# Mutating a minibinder against a transposase IS200-like domain-containing protein

The target is a transposase IS200-like domain-containing protein.

Target sequence: MPRQARLDASGTLHHVIIQGIERKKIVSYDQDRQDFVARMGTIALETETSVYAWALMTNHAHILLRSGPPGLSLYMRRLLSGYAVSYNRRHRRHGHLFQDRYKSIVCEEDSVTSQ

Starting binder: MDIEKILKVILENAEILLSGKIITPRNPFEYPVPVGGVVMGPFNPKPPPEKDKEKLRKAFLKFAERVAKYLEEQ

Computed backbone of the complex, before any changes:
Amino acid sequence: MPRQARLDASGTLHHVIIQGIERKKIVSYDQDRQDFVARMGTIALETETSVYAWALMTNHAHILLRSGPPGLSLYMRRLLSGYAVSYNRRHRRHGHLFQDRYKSIVCEEDSVTSQ
Amino acid sequence: MDIEKILKVILENAEILLSGKIITPRNPFEYPVPVGGVVMGPFNPKPPPEKDKEKLRKAFLKFAERVAKYLEEQ
Repeated sequence: MPRQARLDASGTLHHVIIQGIERKKIVSYDQDRQDFVARMGTIALETETSVYAWALMTNHAHILLRSGPPGLSLYMRRLLSGYAVSYNRRHRRHGHLFQDRYKSIVCEEDSVTSQ
Repeated sequence: MDIEKILKVILENAEILLSGKIITPRNPFEYPVPVGGVVMGPFNPKPPPEKDKEKLRKAFLKFAERVAKYLEEQ
């Protein structure tokens, strides 16, 4: 198991960036923000993810988190899929809400490498 | 919500989290999520480990820097 290649290993600190497809809005109302934040918290509890900070803006979001045992990929899939379905239903929209993949900057990669 | 308010909230929450003040939480998810800036502190009910605090301080500063850079480019 290659240690250095496992970006979604449990306990890894990530800066995650999520963007709307074609830079379109992912948040239009306060209800959208509340829905995103509620899902972020609920899924964090279910996956033992630590969410330290976040900024949720009109067409993108930033999250600082430490992944839990299920890994970053499962956390993000649950978050983005659930929110996209809810947003699309609420706004009578079809199709993808987010750019296909989130970006992740591993904050602990340098620390692990220097050990 | 304006850029300056968002960044201020990120940095204020970082300072509180990393100051070493320990509040024995009953249930931290009972606290309301801040409205307005829509920037929120941790959902984790436990404080970060002491060994991780310096790494987290750097991560918060970099996080704020990246958010600010993105907003300036828009």

All structures and binding outcomes here are computed predictions, and none comes from an experiment.

## V39Y

Would V39Y hurt how this binder sticks to the target? No, it likely has no real effect. On the binder's second strand, valine rests against target W54, and the larger tyrosine also reaches target R33. That brings no clear benefit, so the starting design remains the baseline, the best design so far.

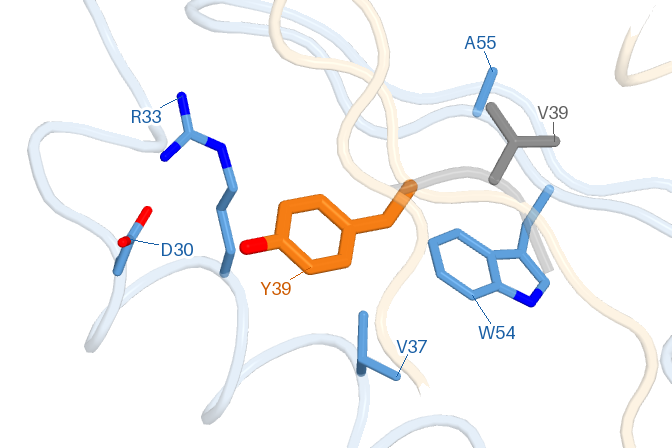
V39Y near target R33 and W54, with the old side chain gray, the new one orange and target residues blue. Each close-up shows one of several predicted models, with close polar atoms joined by dashes; the text goes by what most predictions agree on, which may be fewer bonds.

## P45L

Would the P45L candidate be preferred over the baseline? No, neither is predicted to bind better. This loop position makes no lasting contact with the target as either proline or leucine, and proline stays.

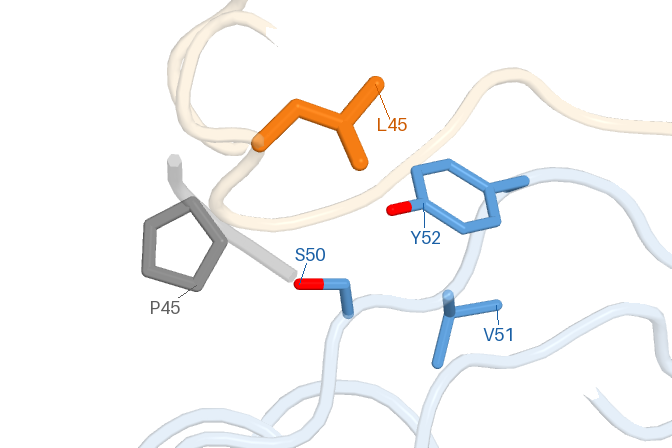
P45L, with the old binder overlaid on the new pose, near target S50, V51 and Y52.

## R66E

Could R66E cost the binder some of its grip? No, the modelled grip stays as before. On the second helix, arginine lies against target H15 and I105, while glutamate keeps only H15. Tolerating the reversal suggests that charge matters little here. The baseline stands.

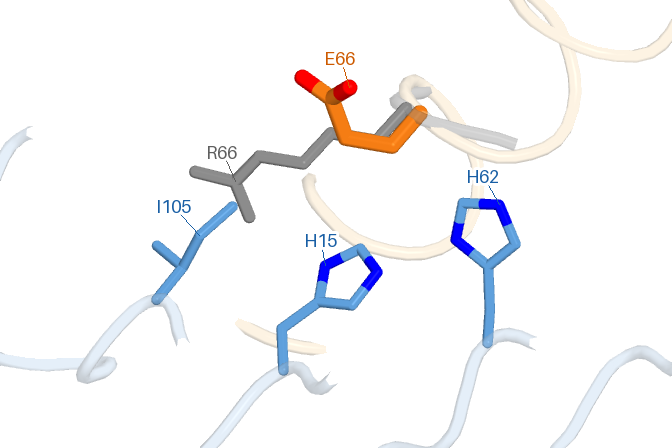
R66E beside target H15, H62 and I105.

## L17H, V39E and K55R

Is binding better after L17H, V39E and K55R? No, it is predicted to be worse. Position 17, on the first helix, loses target Y52, and position 39 loses target W54. Position 55, on the second helix, trades target E108 for E109, and the binder shifts. Polar replacements may suit those aromatic partners poorly, though no single mutation can be blamed. None is kept.

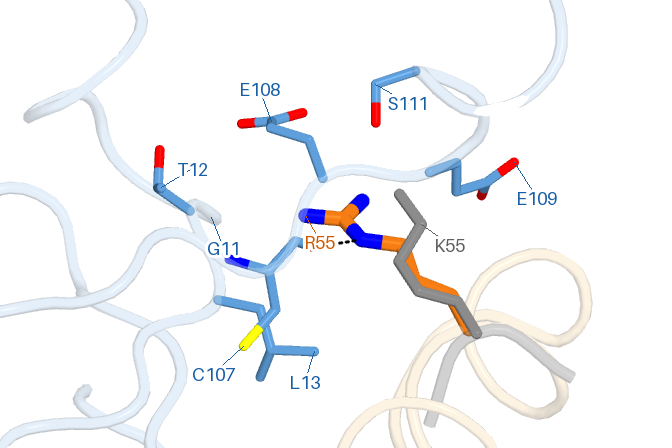
K55R near target L13, E108 and E109.

## L17V, P32M and V67M

What affinity change is expected from L17V, P32M and V67M? An increase. Binder V17 still touches target Y52. In a loop, M32 reaches target W54 where proline had no steady partner. On the second helix, M67 adds target M57 to valine's contacts with A55 and H62.

Elsewhere, binder P28 meets target V37, binder F43 moves its backbone hydrogen bond from target V51 to Y52, and binder K55 approaches the like-charged target R66. Broader nonpolar packing may explain the gain, but the credit cannot be divided. All three mutations enter the baseline.

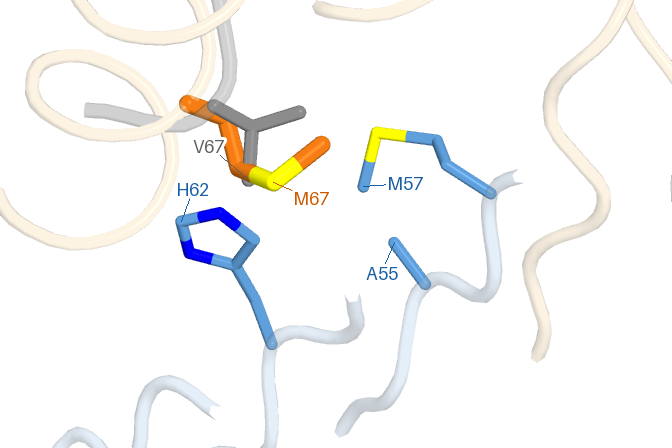
V67M beside target A55, M57 and H62.

## V39E, G41I and P42W

Would V39E, G41I and P42W, all on the second strand, hurt binding? Yes, they are predicted to hurt badly. Binder E39 gains a salt bridge to target R33, but its backbone hydrogen bond moves from target L56 to W54. Binder I41 presses on W54 without glycine's backbone bonds. W42 leans on target Y52, which proline only grazed, while binder F43 loses its bond to Y52. The strand pairing seems disrupted, and the candidate is dropped.

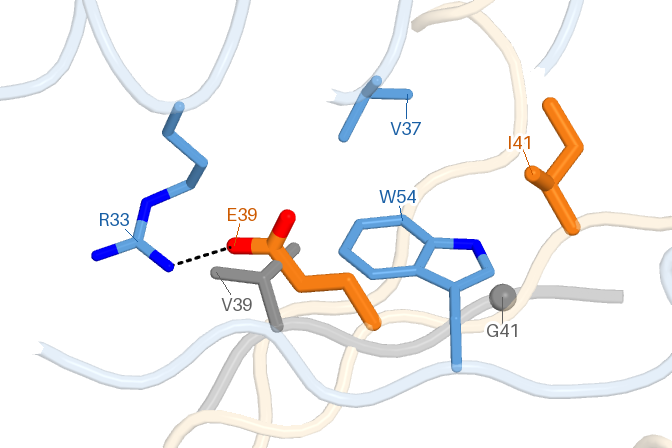
V39E and G41I, with the old binder overlaid on the new pose, near target R33, V37 and W54.

## Y70I

Would Y70I be preferred for engaging the target? No, the baseline is predicted to bind better and stays. Tyrosine, late in the second helix, spans target H60 and H62, whereas isoleucine reaches only H62. Binder F43 also loses its backbone bond to target Y52. A long aromatic side chain probably covers the histidine pair better than a short branched one.

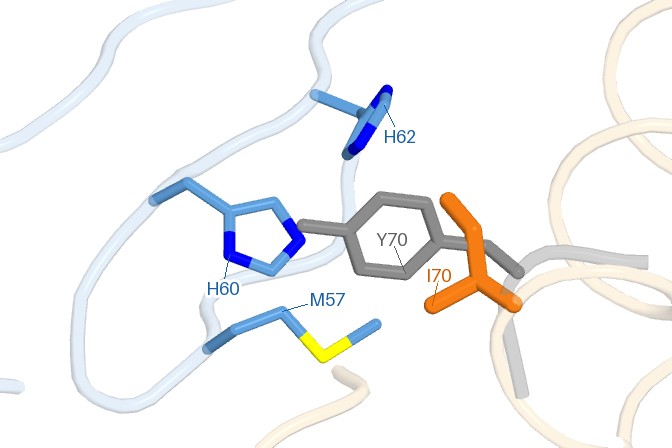
Y70I, with the old binder overlaid on the new pose, near target M57, H60 and H62.

## F29Y, P48V and Y70E

Could F29Y, P48V and Y70E weaken the binder's hold? Yes, the computed hold loosens. In the loops, position 29 leaves target Q34 and only brushes V37 and A38, while position 48 loses its faint touch on target Y52. Binder E70 hydrogen-bonds to target H62 but gives up H60. Two backbone bonds from the binder's strand to target L56 and W54 also disappear. Any of these losses could contribute, and the baseline is unchanged.

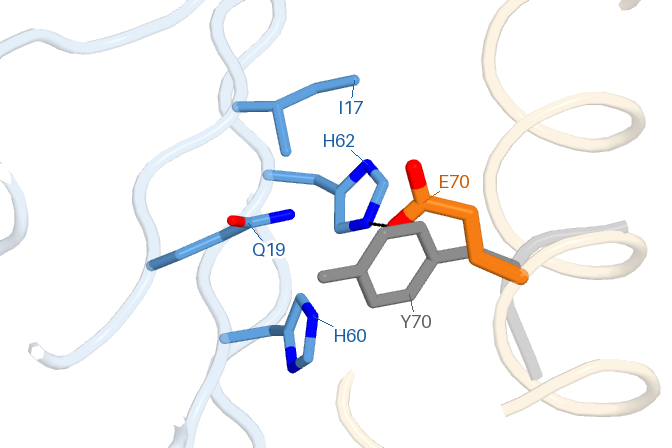
Y70E among target I17, Q19, H60 and H62.

## V39Y on the current baseline

Is binding better after V39Y this time, or not? Better, the prediction says, and the mutation is kept. Tyrosine retains valine's contact with target R33 and backbone bond to target L56, but no longer touches W54. An aromatic ring can pair well with arginine, though the contacts alone do not explain the gain. The same mutation was neutral earlier, so its value appears to depend on the surrounding binder.

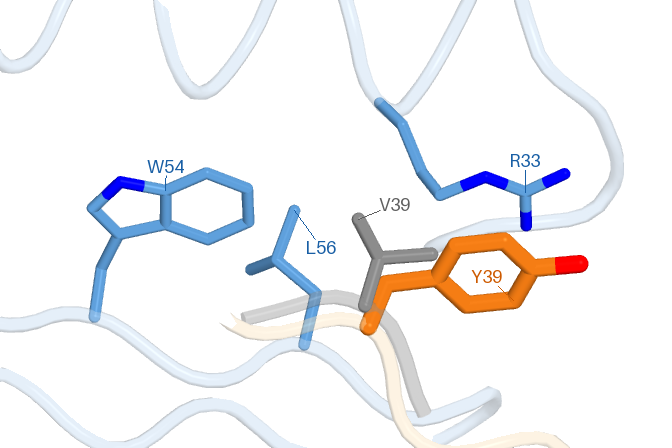
V39Y beside target R33, W54 and L56.

## K55L

What is the expected affinity change for K55L? None to speak of. Leucine keeps lysine's contact with target L13 and adds E108, an acidic residue that probably offers a nonpolar side chain little. Lysine stays.

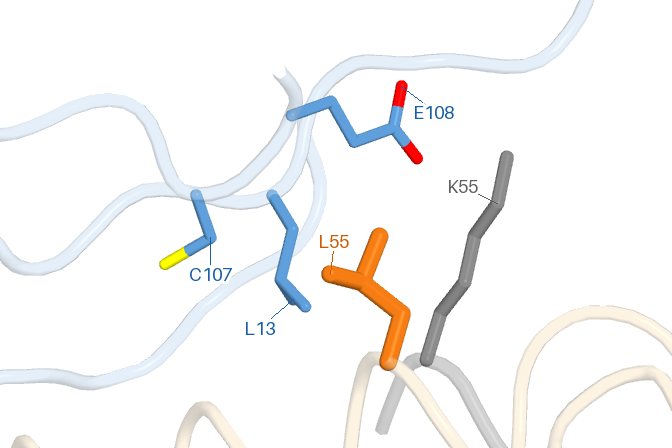
K55L near target L13, C107 and E108.

## Y39L, F60L and K62E

Would Y39L, F60L and K62E harm the interaction? Yes, they are predicted to. Binder L39 keeps tyrosine's contacts and adds target W54. On the second helix, L60 holds target Y52 and L64 but loses A53, and E62 gives up lysine's salt bridge to target D110, merely skimming C107. Thinner packing and the lost charge pair are plausible causes, though neither is tested alone. The candidate is set aside.

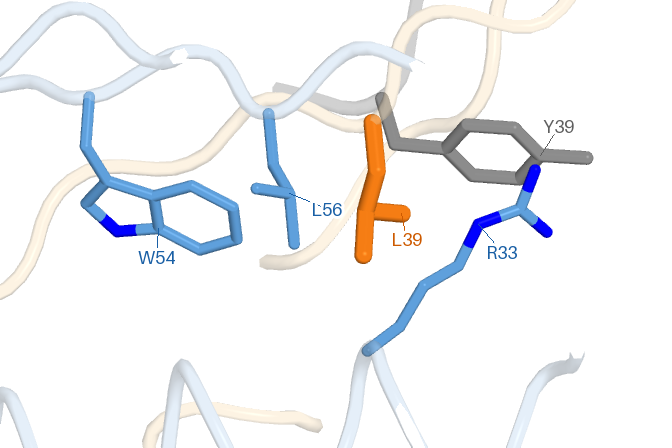
Y39L beside target R33, W54 and L56.

## P45L on the current baseline

Would P45L now be preferred over the baseline? Yes, it is predicted to bind better and is carried forward. Unlike in the starting design, the proline already touches target L45, and leucine extends that contact to target A44. With the loop against this target helix, a larger nonpolar side chain seems to have something to cover.

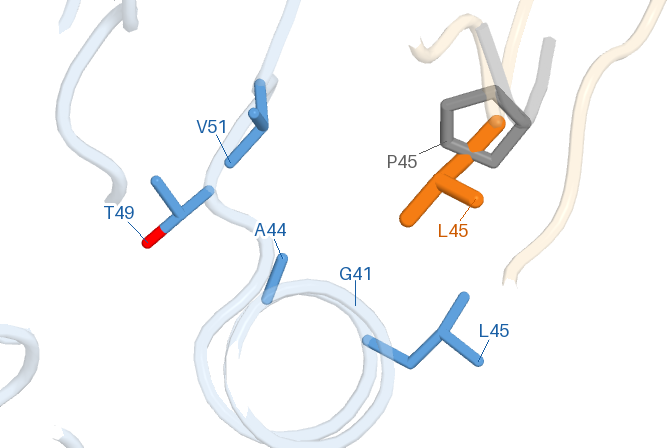
P45L near target G41, A44 and L45.

## G41S, F43Y and R66Q

Could G41S, F43Y and R66Q cost the binder some grip? Yes, the modelled grip loosens greatly. Serine touches target W54 but lacks glycine's backbone bonds to it. The binder's loop residue F43 nestles among target V37, M40, G41, V51 and W54, whereas tyrosine keeps only G41 and loses the backbone bond to target Y52. Its hydroxyl may fit poorly in this nonpolar pocket. Binder Q66 hydrogen-bonds to target H15 but loses I105. None of the three is kept.

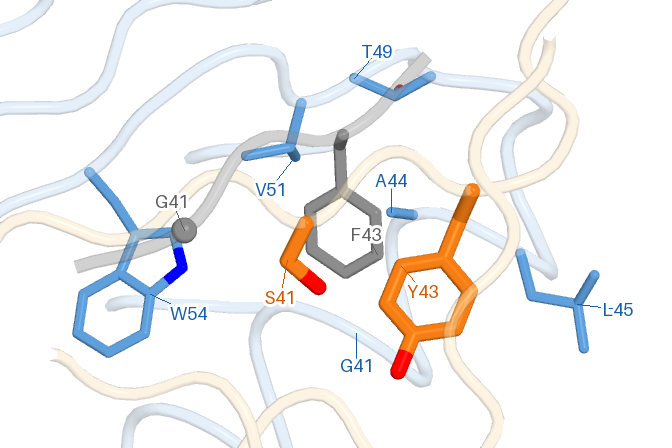
F43Y and G41S, with the old binder overlaid on the new pose, near target G41, V51 and W54.

## M67V

Is binding better after M67V? Not better, but unchanged in the prediction, so methionine stays. Valine keeps target H62 and loses A55, while binder L71 picks up target M57. This reversal hints that the earlier triple gain owed more to L17V or P32M, although the baseline has changed since.

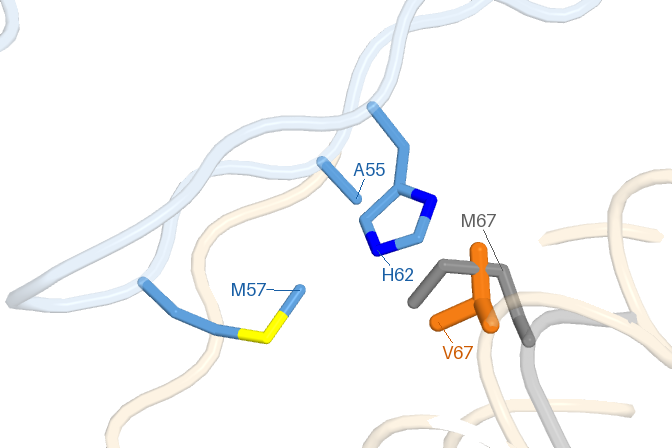
M67V beside target A55, M57 and H62.

## G41M, F43Y and A59M

How is affinity expected to change with G41M, F43Y and A59M? It falls steeply. Binder M41 lies on target W54 without glycine's backbone bonds, and Y43 retains only target G41 and V51. On the second helix, M59 adds target L13, H14 and H15 to alanine's L64 and C107. That wider reach apparently cannot offset the losses, and the baseline holds.

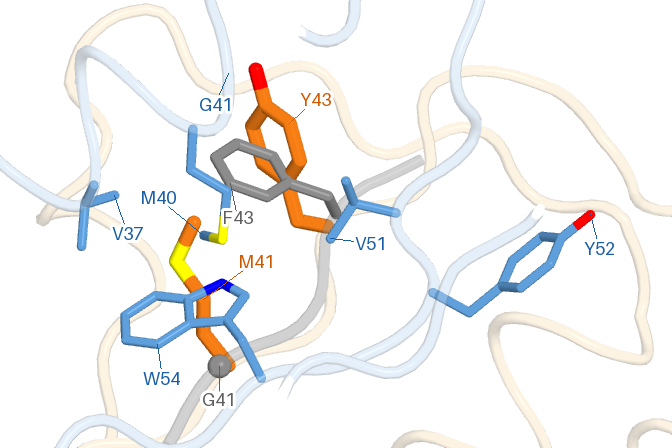
F43Y and G41M among target V37, M40, G41, V51, Y52 and W54.

## Y39L, L45I and Y70S

Would Y39L, L45I and Y70S hurt how the binder sticks? Yes, the predicted damage is large. Binder L39 again adds target W54, and I45 keeps leucine's partners. Serine hydrogen-bonds to target H60 and H62 but loses tyrosine's packing against both. Losing that ring is a likely cause, consistent with Y70I, though the other mutations may contribute. This candidate is discarded.

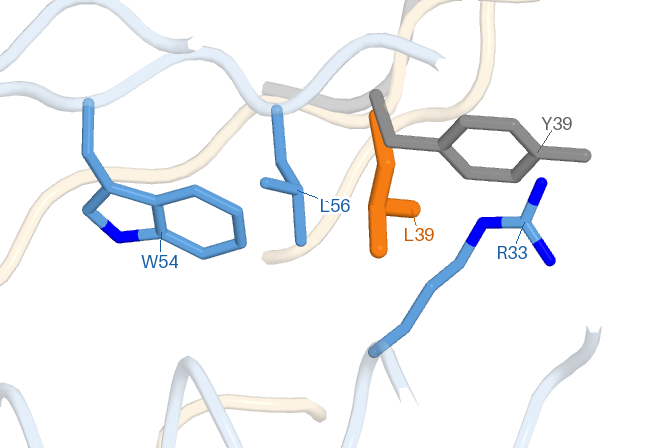
Y39L near target R33, W54 and L56.

## What this target wants from a binder

The best design carries L17V, P32M, V39Y, P45L and V67M. It is predicted to bind far better than the start, with a confidently modelled interface.

Final binder: MDIEKILKVILENAEIVLSGKIITPRNPFEYMVPVGGVYMGPFNLKPPPEKDKEKLRKAFLKFAERMAKYLEEQ

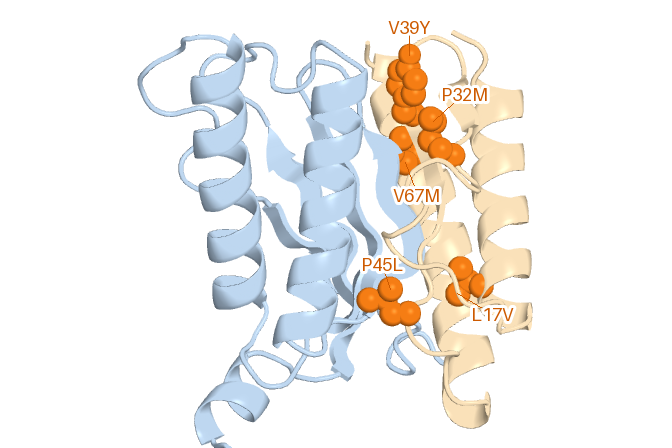
The final complex, with the target pale blue, the binder pale orange and side chains that differ from the start as orange spheres.

The predictions favor a binder strand whose backbone pairs with target W54 and L56, with tyrosine at 39 and glycine at 41. Beyond it, they favor phenylalanine at 43 in the nonpolar pocket and leucine at 45 against target A44 and L45. Valine at 17 and methionine at 32 supply nonpolar contacts with target Y52 and W54.

Along the second helix, the favored design places F60 and F63 over the target's strands around A53 and L64, and Y70 across target H60 and H62. Binder positions 55, 66 and 67 tolerate the single mutations tried.

The predictions disfavor removing the ring at 70. They also disfavor candidates with a side chain at 41, tyrosine at 43 or glutamate at 39, although those warnings come only from combined mutations.